# Nanobody substitutions at an interface with the glucitol operon activator

The target was the glucitol operon activator protein of Escherichia coli.

Target sequence: MVSALITVAVIAWCAQLALGGWQISRFNRAFDTLCQQGRVGVGRSSGRFKPRVVVAIALDDQQRIVDTLFMKGLTVFARPQKIPAITGMHAGDLQPDVIFPHDPLSQNALSLALKLKRG

Starting nanobody, numbered sequentially along the chain: EVQLVESGGGVVQPGGSLRLSCAASGFTFSSNGMYWYRQAAGIERELIASIHTNGDTDYVDSVKGRFTISRDNSENTMYLQMNSLRAEDTGLYYCAKIDFSKIDINKPLTSDNFVWGQGTLVTVSS

The two are predicted to dock like this:
Amino acid sequence: MVSALITVAVIAWCAQLALGGWQISRFNRAFDTLCQQGRVGVGRSSGRFKPRVVVAIALDDQQRIVDTLFMKGLTVFARPQKIPAITGMHAGDLQPDVIFPHDPLSQNALSLALKLKRG
Amino acid sequence: EVQLVESGGGVVQPGGSLRLSCAASGFTFSSNGMYWYRQAAGIERELIASIHTNGDTDYVDSVKGRFTISRDNSENTMYLQMNSLRAEDTGLYYCAKIDFSKIDINKPLTSDNFVWGQGTLVTVSS
Repeated sequence: MVSALITVAVIAWCAQLALGGWQISRFNRAFDTLCQQGRVGVGRSSGRFKPRVVVAIALDDQQRIVDTLFMKGLTVFARPQKIPAITGMHAGDLQPDVIFPHDPLSQNALSLALKLKRG
Repeated sequence: EVQLVESGGGVVQPGGSLRLSCAASGFTFSSNGMYWYRQAAGIERELIASIHTNGDTDYVDSVKGRFTISRDNSENTMYLQMNSLRAEDTGLYYCAKIDFSKIDINKPLTSDNFVWGQGTLVTVSS
């Protein structure tokens, strides 16, 4: 009885750790793919007890967004996503407050990504 | 309300030139990228040139070296100088801007996400 409960708890805990490791691995692979496509700007936005937001954009030589990476959330189920609406836009034409209305963490992350370009 | 009004279209011989204008109102012109599209008969509108808030310009390969896009932020006007015109350039020319009020961040942009002018007709014939 007790050993079965301990066994289930260990399996559940290991599953949680594996999901977290898988999440990190998925993010790192997606980010590496972005870096192969051009100059990458990255912005992070977080606060105490608030969702963590990461925005990355890949730019070509014409300052056009060729690929994006967006992740928001505090859980192991948060997954890297694309932002299709801004792919193809010129970086100078972005309006973060309009792209992410009523979402100041995502606005801030995108704004930082536009400012902190590497390349 | 956002309005885009094209002008300058007409009939021109091959090798000729035209200058299109797009008068804009109802938004902060200097904070928006602007686009020229062309629609030939039986074909969807195609992007041919764009000019961005920082002054960068882009052109489709078929018009590079022949067309020049420009903007005058003090007059809220965008221009398209078209030189060395060919019969294949015949079509309805639209100016456009992104309508950010219609954007769904989970979907790519489509023609429904733009504000369009009424278009100005350019006919290149001998």

All structures and binding outcomes described here were predicted in silico, and none was measured.

## CDR3 and neighboring loops

The first mutant, p.His52Tyr/p.Phe100Tyr, was compared with the starting nanobody as reference. Binder His52 (CDR2) had contacted target His90 and hydrogen-bonded to Asp93, while binder Phe100 (CDR3) lay against target Met89, Gln95, Val98 and Ile99. The pair was predicted to diminish binding and was discarded. No reliable complex emerged, and neither tyrosine could be blamed individually.

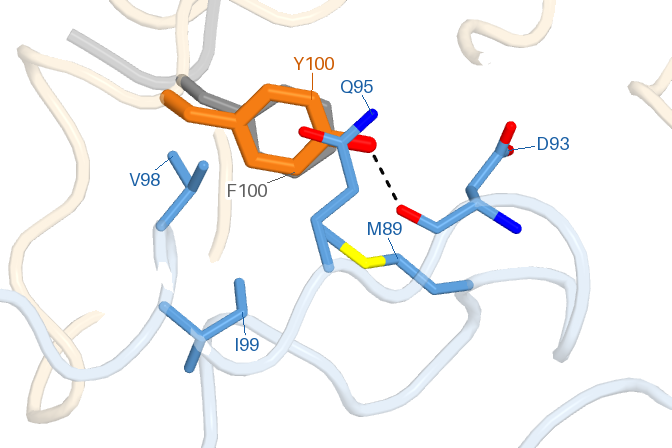
The p.Phe100Tyr substitution, with the old side chain in gray, the new one in orange, and target Met89, Asp93, Gln95, Val98 and Ile99 in blue. In every panel, a dashed line is a polar contact in that particular model; the text follows the consensus of the predictions, so the two can differ.

The substitution p.Ile105Val shortened a CDR3 side chain that rested on target Ile99 and Phe100. Predicted binding was essentially unchanged, and isoleucine stayed. Valine reached only target Ile99, suggesting that isoleucine's contact with the aromatic ring contributed little.

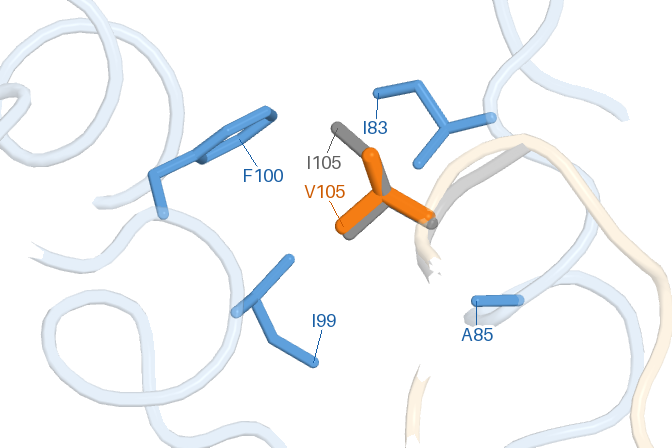
The p.Ile105Val substitution beside target Ile83, Ala85, Ile99 and Phe100.

In p.Pro108Leu, leucine replaced a CDR3 proline lying against target Pro84. The calculation disfavored it, so proline was retained. The mutant could not be placed with confidence; the rigid proline ring may have helped shape this stretch of loop.

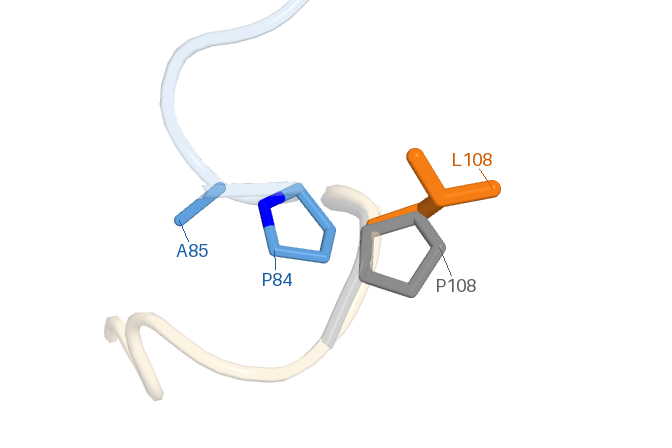
The p.Pro108Leu substitution near target Pro84 and Ala85.

With p.Ile105Leu, the side chain touching target Ile99 and Phe100 was exchanged for its isomer. A slight predicted gain made this the reference. Leucine kept those contacts, reached target Ile83 and formed a backbone hydrogen bond with Ala85, although binder Phe100 lost contact with target Gln95. Branching farther from the backbone probably suited this hydrophobic patch.

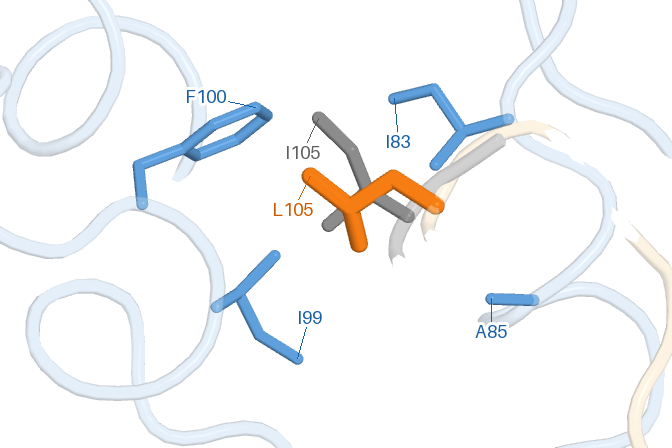
The p.Ile105Leu substitution among target Ile83, Ala85, Ile99 and Phe100.

Next, p.Leu105Met replaced the leucine contacting target Ile83, Ala85, Ile99 and Phe100. This mutant was a poorer predicted binder and was dropped. Its binding geometry was uncertain, but flexible, unbranched methionine may have fitted the patch less well than the branched residues.

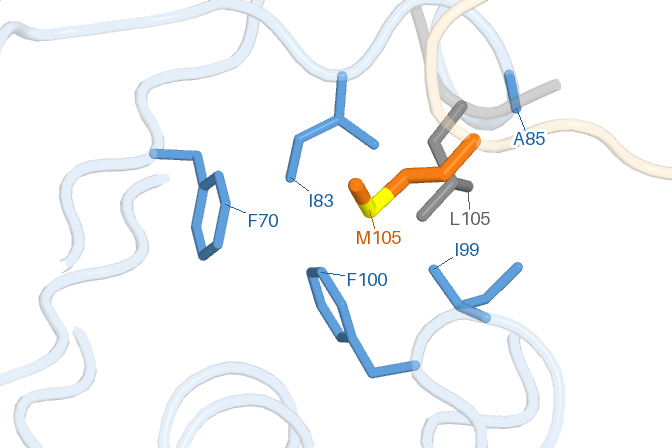
The p.Leu105Met substitution with target Phe70, Ile83, Ala85, Ile99 and Phe100.

Also in CDR3, p.Ile103Leu altered a residue that only grazed target Ala85. It was predicted to boost binding and was carried forward. Leucine settled against target Met89, already contacted by binder Ile98, Phe100 and Leu109, and probably buried that nonpolar side chain more completely.

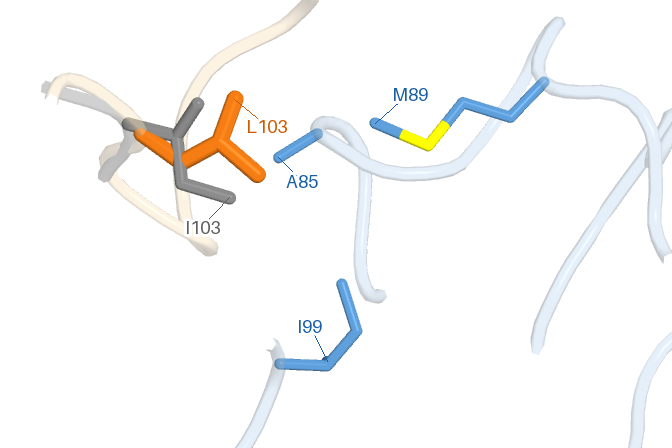
The p.Ile103Leu substitution beside target Ala85, Met89 and Ile99.

## Polar contacts and the surroundings of target Met89

In CDR1, p.Ser31Arg replaced a serine whose backbone hydrogen-bonded to target Gln95. The calculation slightly favored it, and it entered the reference. Arginine preserved that bond, lay along Gln95 and formed a salt bridge with target Asp97. Target Gln95 also gained a hydrogen bond from binder Asn32 and regained contact with binder Phe100. A longer polar side chain may have improved the local fit, with or without help from its charge.

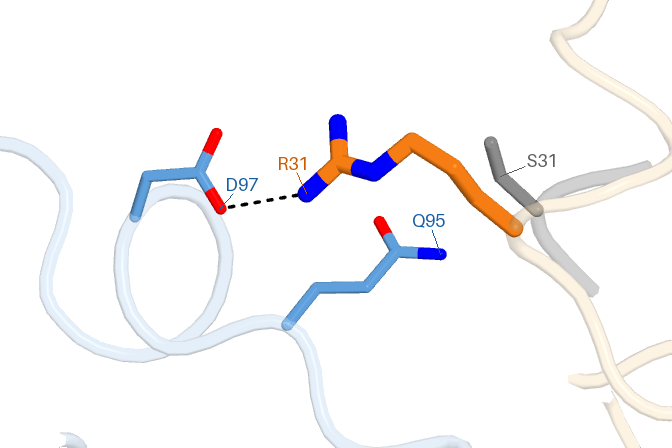
The p.Ser31Arg substitution near target Gln95 and Asp97.

The mutant p.Asn54Asp/p.Asn106Thr changed peripheral residues: binder Asn54 (CDR2) had brushed target His90, and binder Asn106 (CDR3) target Pro84. The prediction hardly moved, and the pair was not adopted. Both new side chains remained marginal. Binder Phe100 gained contact with target Leu94 while binder Asp56 lost its packing against target His90, changes that may have canceled out.

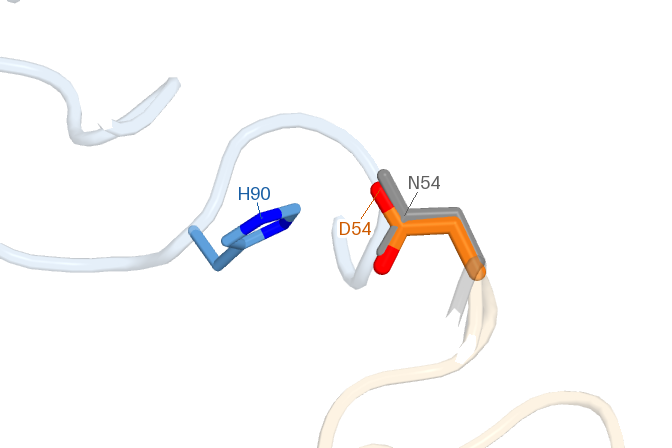
The p.Asn54Asp substitution beside target His90.

The CDR3 substitution p.Ile98Met changed a residue resting against target Met89. The result was a predicted loss, and isoleucine was kept. Methionine still touched Met89, but binder Arg31, Asp56 and Leu103 lost their packing against target Gln95, His90 and Met89, respectively. The longer chain may have shifted how the nanobody was seated.

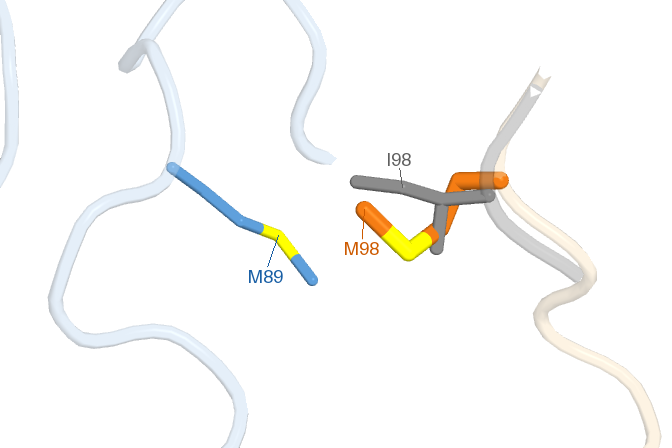
The p.Ile98Met substitution next to target Met89.

In CDR2, p.Asp58Glu lengthened the acid that formed a salt bridge with target Arg64. The calculation was indifferent, so aspartate remained. Glutamate maintained the bridge and added packing against Arg64, whose flexible side chain could apparently accommodate either length.

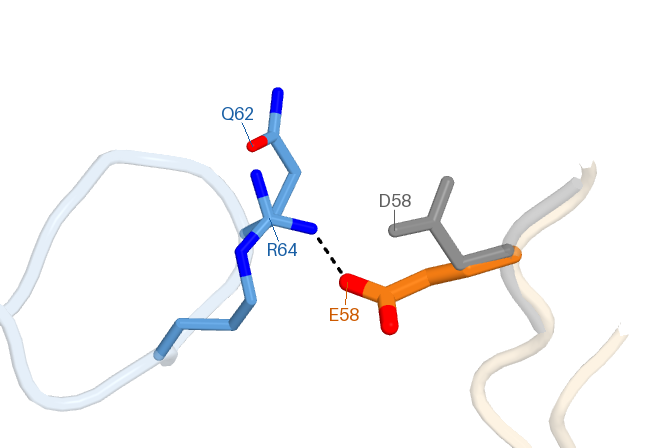
The p.Asp58Glu substitution with target Gln62 and Arg64.

The mutant p.Asn54Asp/p.Leu109Pro altered the asparagine at the fringe of target His90 and a CDR3 leucine touching target Met89. It was a slightly better predicted binder and became the reference. Binder Asp54 now hydrogen-bonded to target His90, proline lay against target Ala85 instead of Met89, and binder Phe100 reached target Leu94. The new bond or a stiffer loop could have contributed, but neither substitution was tested alone.

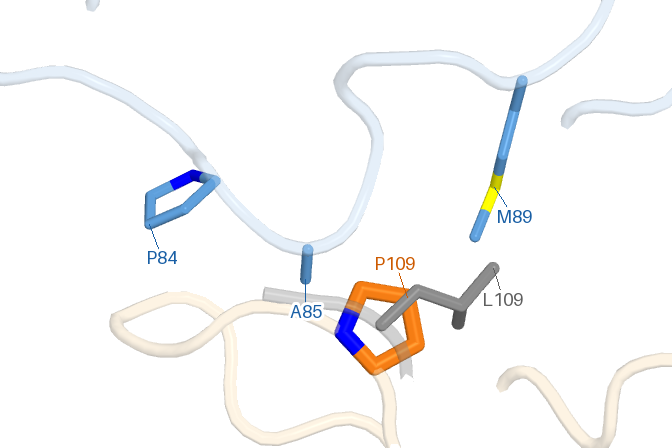
The p.Leu109Pro substitution near target Pro84, Ala85 and Met89.

## Loops around target Asp93 and Gln95

The substitution p.Thr53Ser removed a methyl group from a CDR2 residue that hydrogen-bonded to target Gly92 and Asp93 and also pressed against the latter. It was predicted to diminish binding and was set aside. Serine kept the hydrogen bonds, and the backbone of binder Gly33 gained one to target Asp93, but the packing disappeared. Threonine's methyl group therefore appeared to matter even at this polar site.

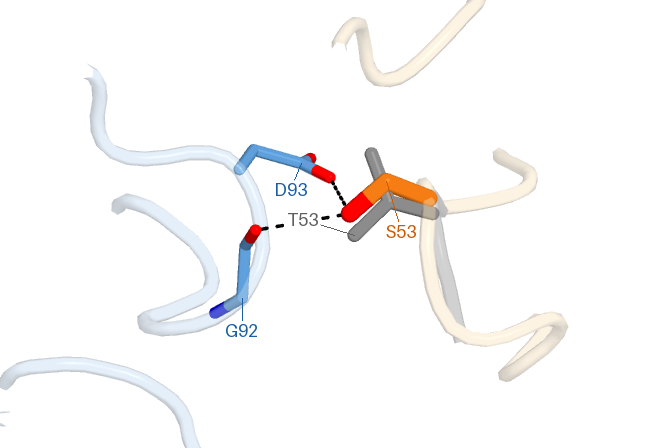
The p.Thr53Ser substitution beside target Gly92 and Asp93.

With p.Arg31Gln, a neutral amide replaced the arginine engaging target Gln95 and Asp97. Predicted binding stayed about level, and arginine was retained. Glutamine kept only the backbone bond to Gln95, while binder Asp58 and Phe100 gained packing against target Arg64 and Asp93, respectively. The salt bridge to target Asp97 thus seemed dispensable, or was offset by these contacts.

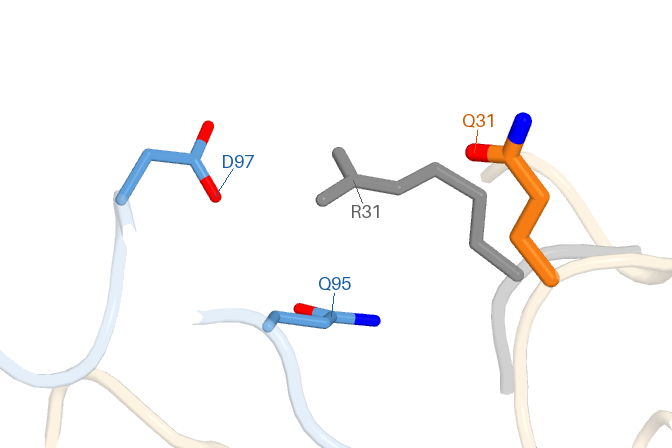
The p.Arg31Gln substitution with target Gln95 and Asp97.

In CDR1, p.Gly33Ala added a methyl group where glycine had scarcely met target Asp93. A slight predicted loss left the reference unchanged. Alanine contacted Asp93, but binder Asp56 lost its hydrogen bond to target His90, and binder Arg31 and Leu103 lost their packing against target Gln95 and Met89. Even this little bulk may have nudged the surfaces apart.

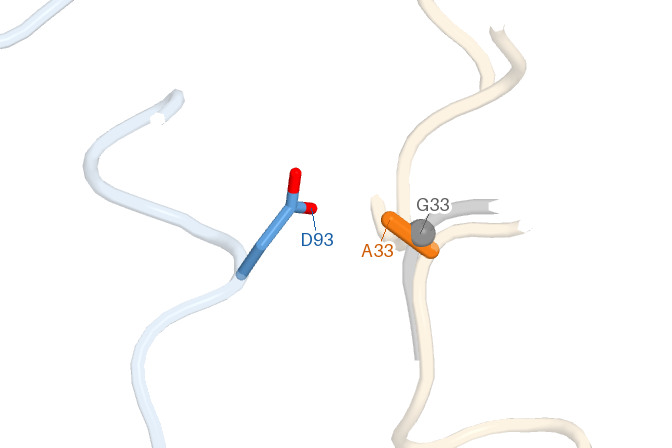
The p.Gly33Ala substitution next to target Asp93.

The mutant p.Gly33Ser placed a small polar side chain at the same glycine bordering target Asp93. It was strongly disfavored by the calculation and was rejected. No dependable structure was available to explain this, although the trend from glycine through alanine to serine suggested limited room or a need for glycine's backbone freedom.

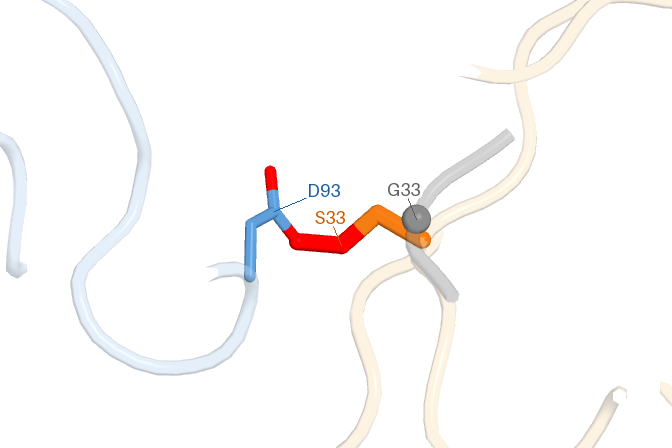
The p.Gly33Ser substitution next to target Asp93.

In p.His52Arg/p.Pro109Tyr, larger residues replaced the histidine contacting target His90 and Asp93 and the proline touching target Ala85. The predicted loss was large, and the reference stood. The complex could not be modelled reliably. Crowding at either site was plausible, but the effects could not be separated.

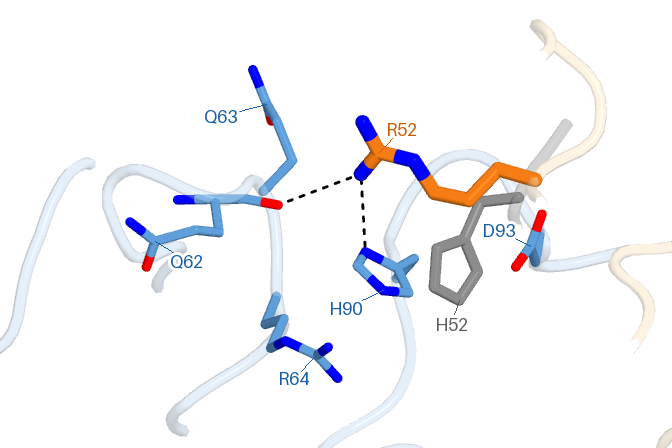
The p.His52Arg substitution with target Gln62, Gln63, Arg64, His90 and Asp93.

## The interface as a whole

The best design carried p.Ser31Arg/p.Asn54Asp/p.Ile103Leu/p.Ile105Leu/p.Leu109Pro. It was a far better predicted binder than the starting nanobody, with an interface modelled at moderate confidence.

Final sequence: EVQLVESGGGVVQPGGSLRLSCAASGFTFSRNGMYWYRQAAGIERELIASIHTDGDTDYVDSVKGRFTISRDNSENTMYLQMNSLRAEDTGLYYCAKIDFSKLDLNKPPTSDNFVWGQGTLVTVSS

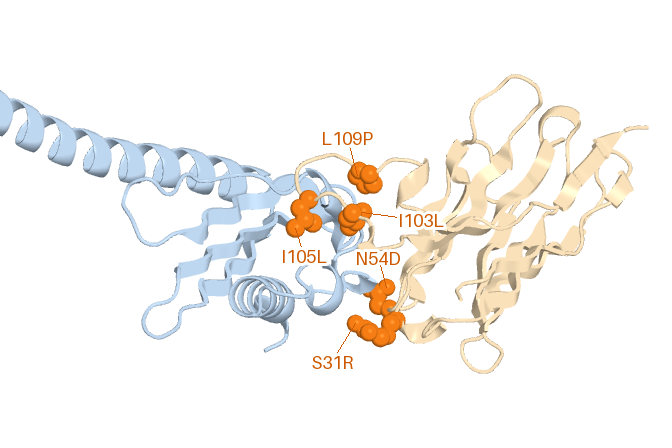
The final complex, with the target in pale blue, the binder in pale orange, and side chains differing from the start as orange spheres.

The predictions favored a hydrophobic CDR3 over the target's nonpolar patch. Binder Ile98, Phe100 and Leu103 surrounded target Met89, while binder Leu105 covered target Ile83, Ile99 and Phe100. Shape mattered, with leucine preferred to isoleucine at binder position 103 and, slightly, at 105. Binder Pro108 and Pro109 met target Pro84 and Ala85, beside a backbone hydrogen bond from binder Lys107.

On the polar side, the favored design presented His52, Thr53, Asp54 and Asp56 as hydrogen-bonding partners for target His90, Gly92 and Asp93. Either acid served at binder position 58, opposite target Arg64, and either arginine or glutamine at 31, opposite target Gln95.

The calculations argued against methionine at binder positions 98 and 105, leucine at 108, serine at 53, and enlarging Gly33. Bulkier replacements for binder His52 were also disfavored, although they were examined only alongside other substitutions.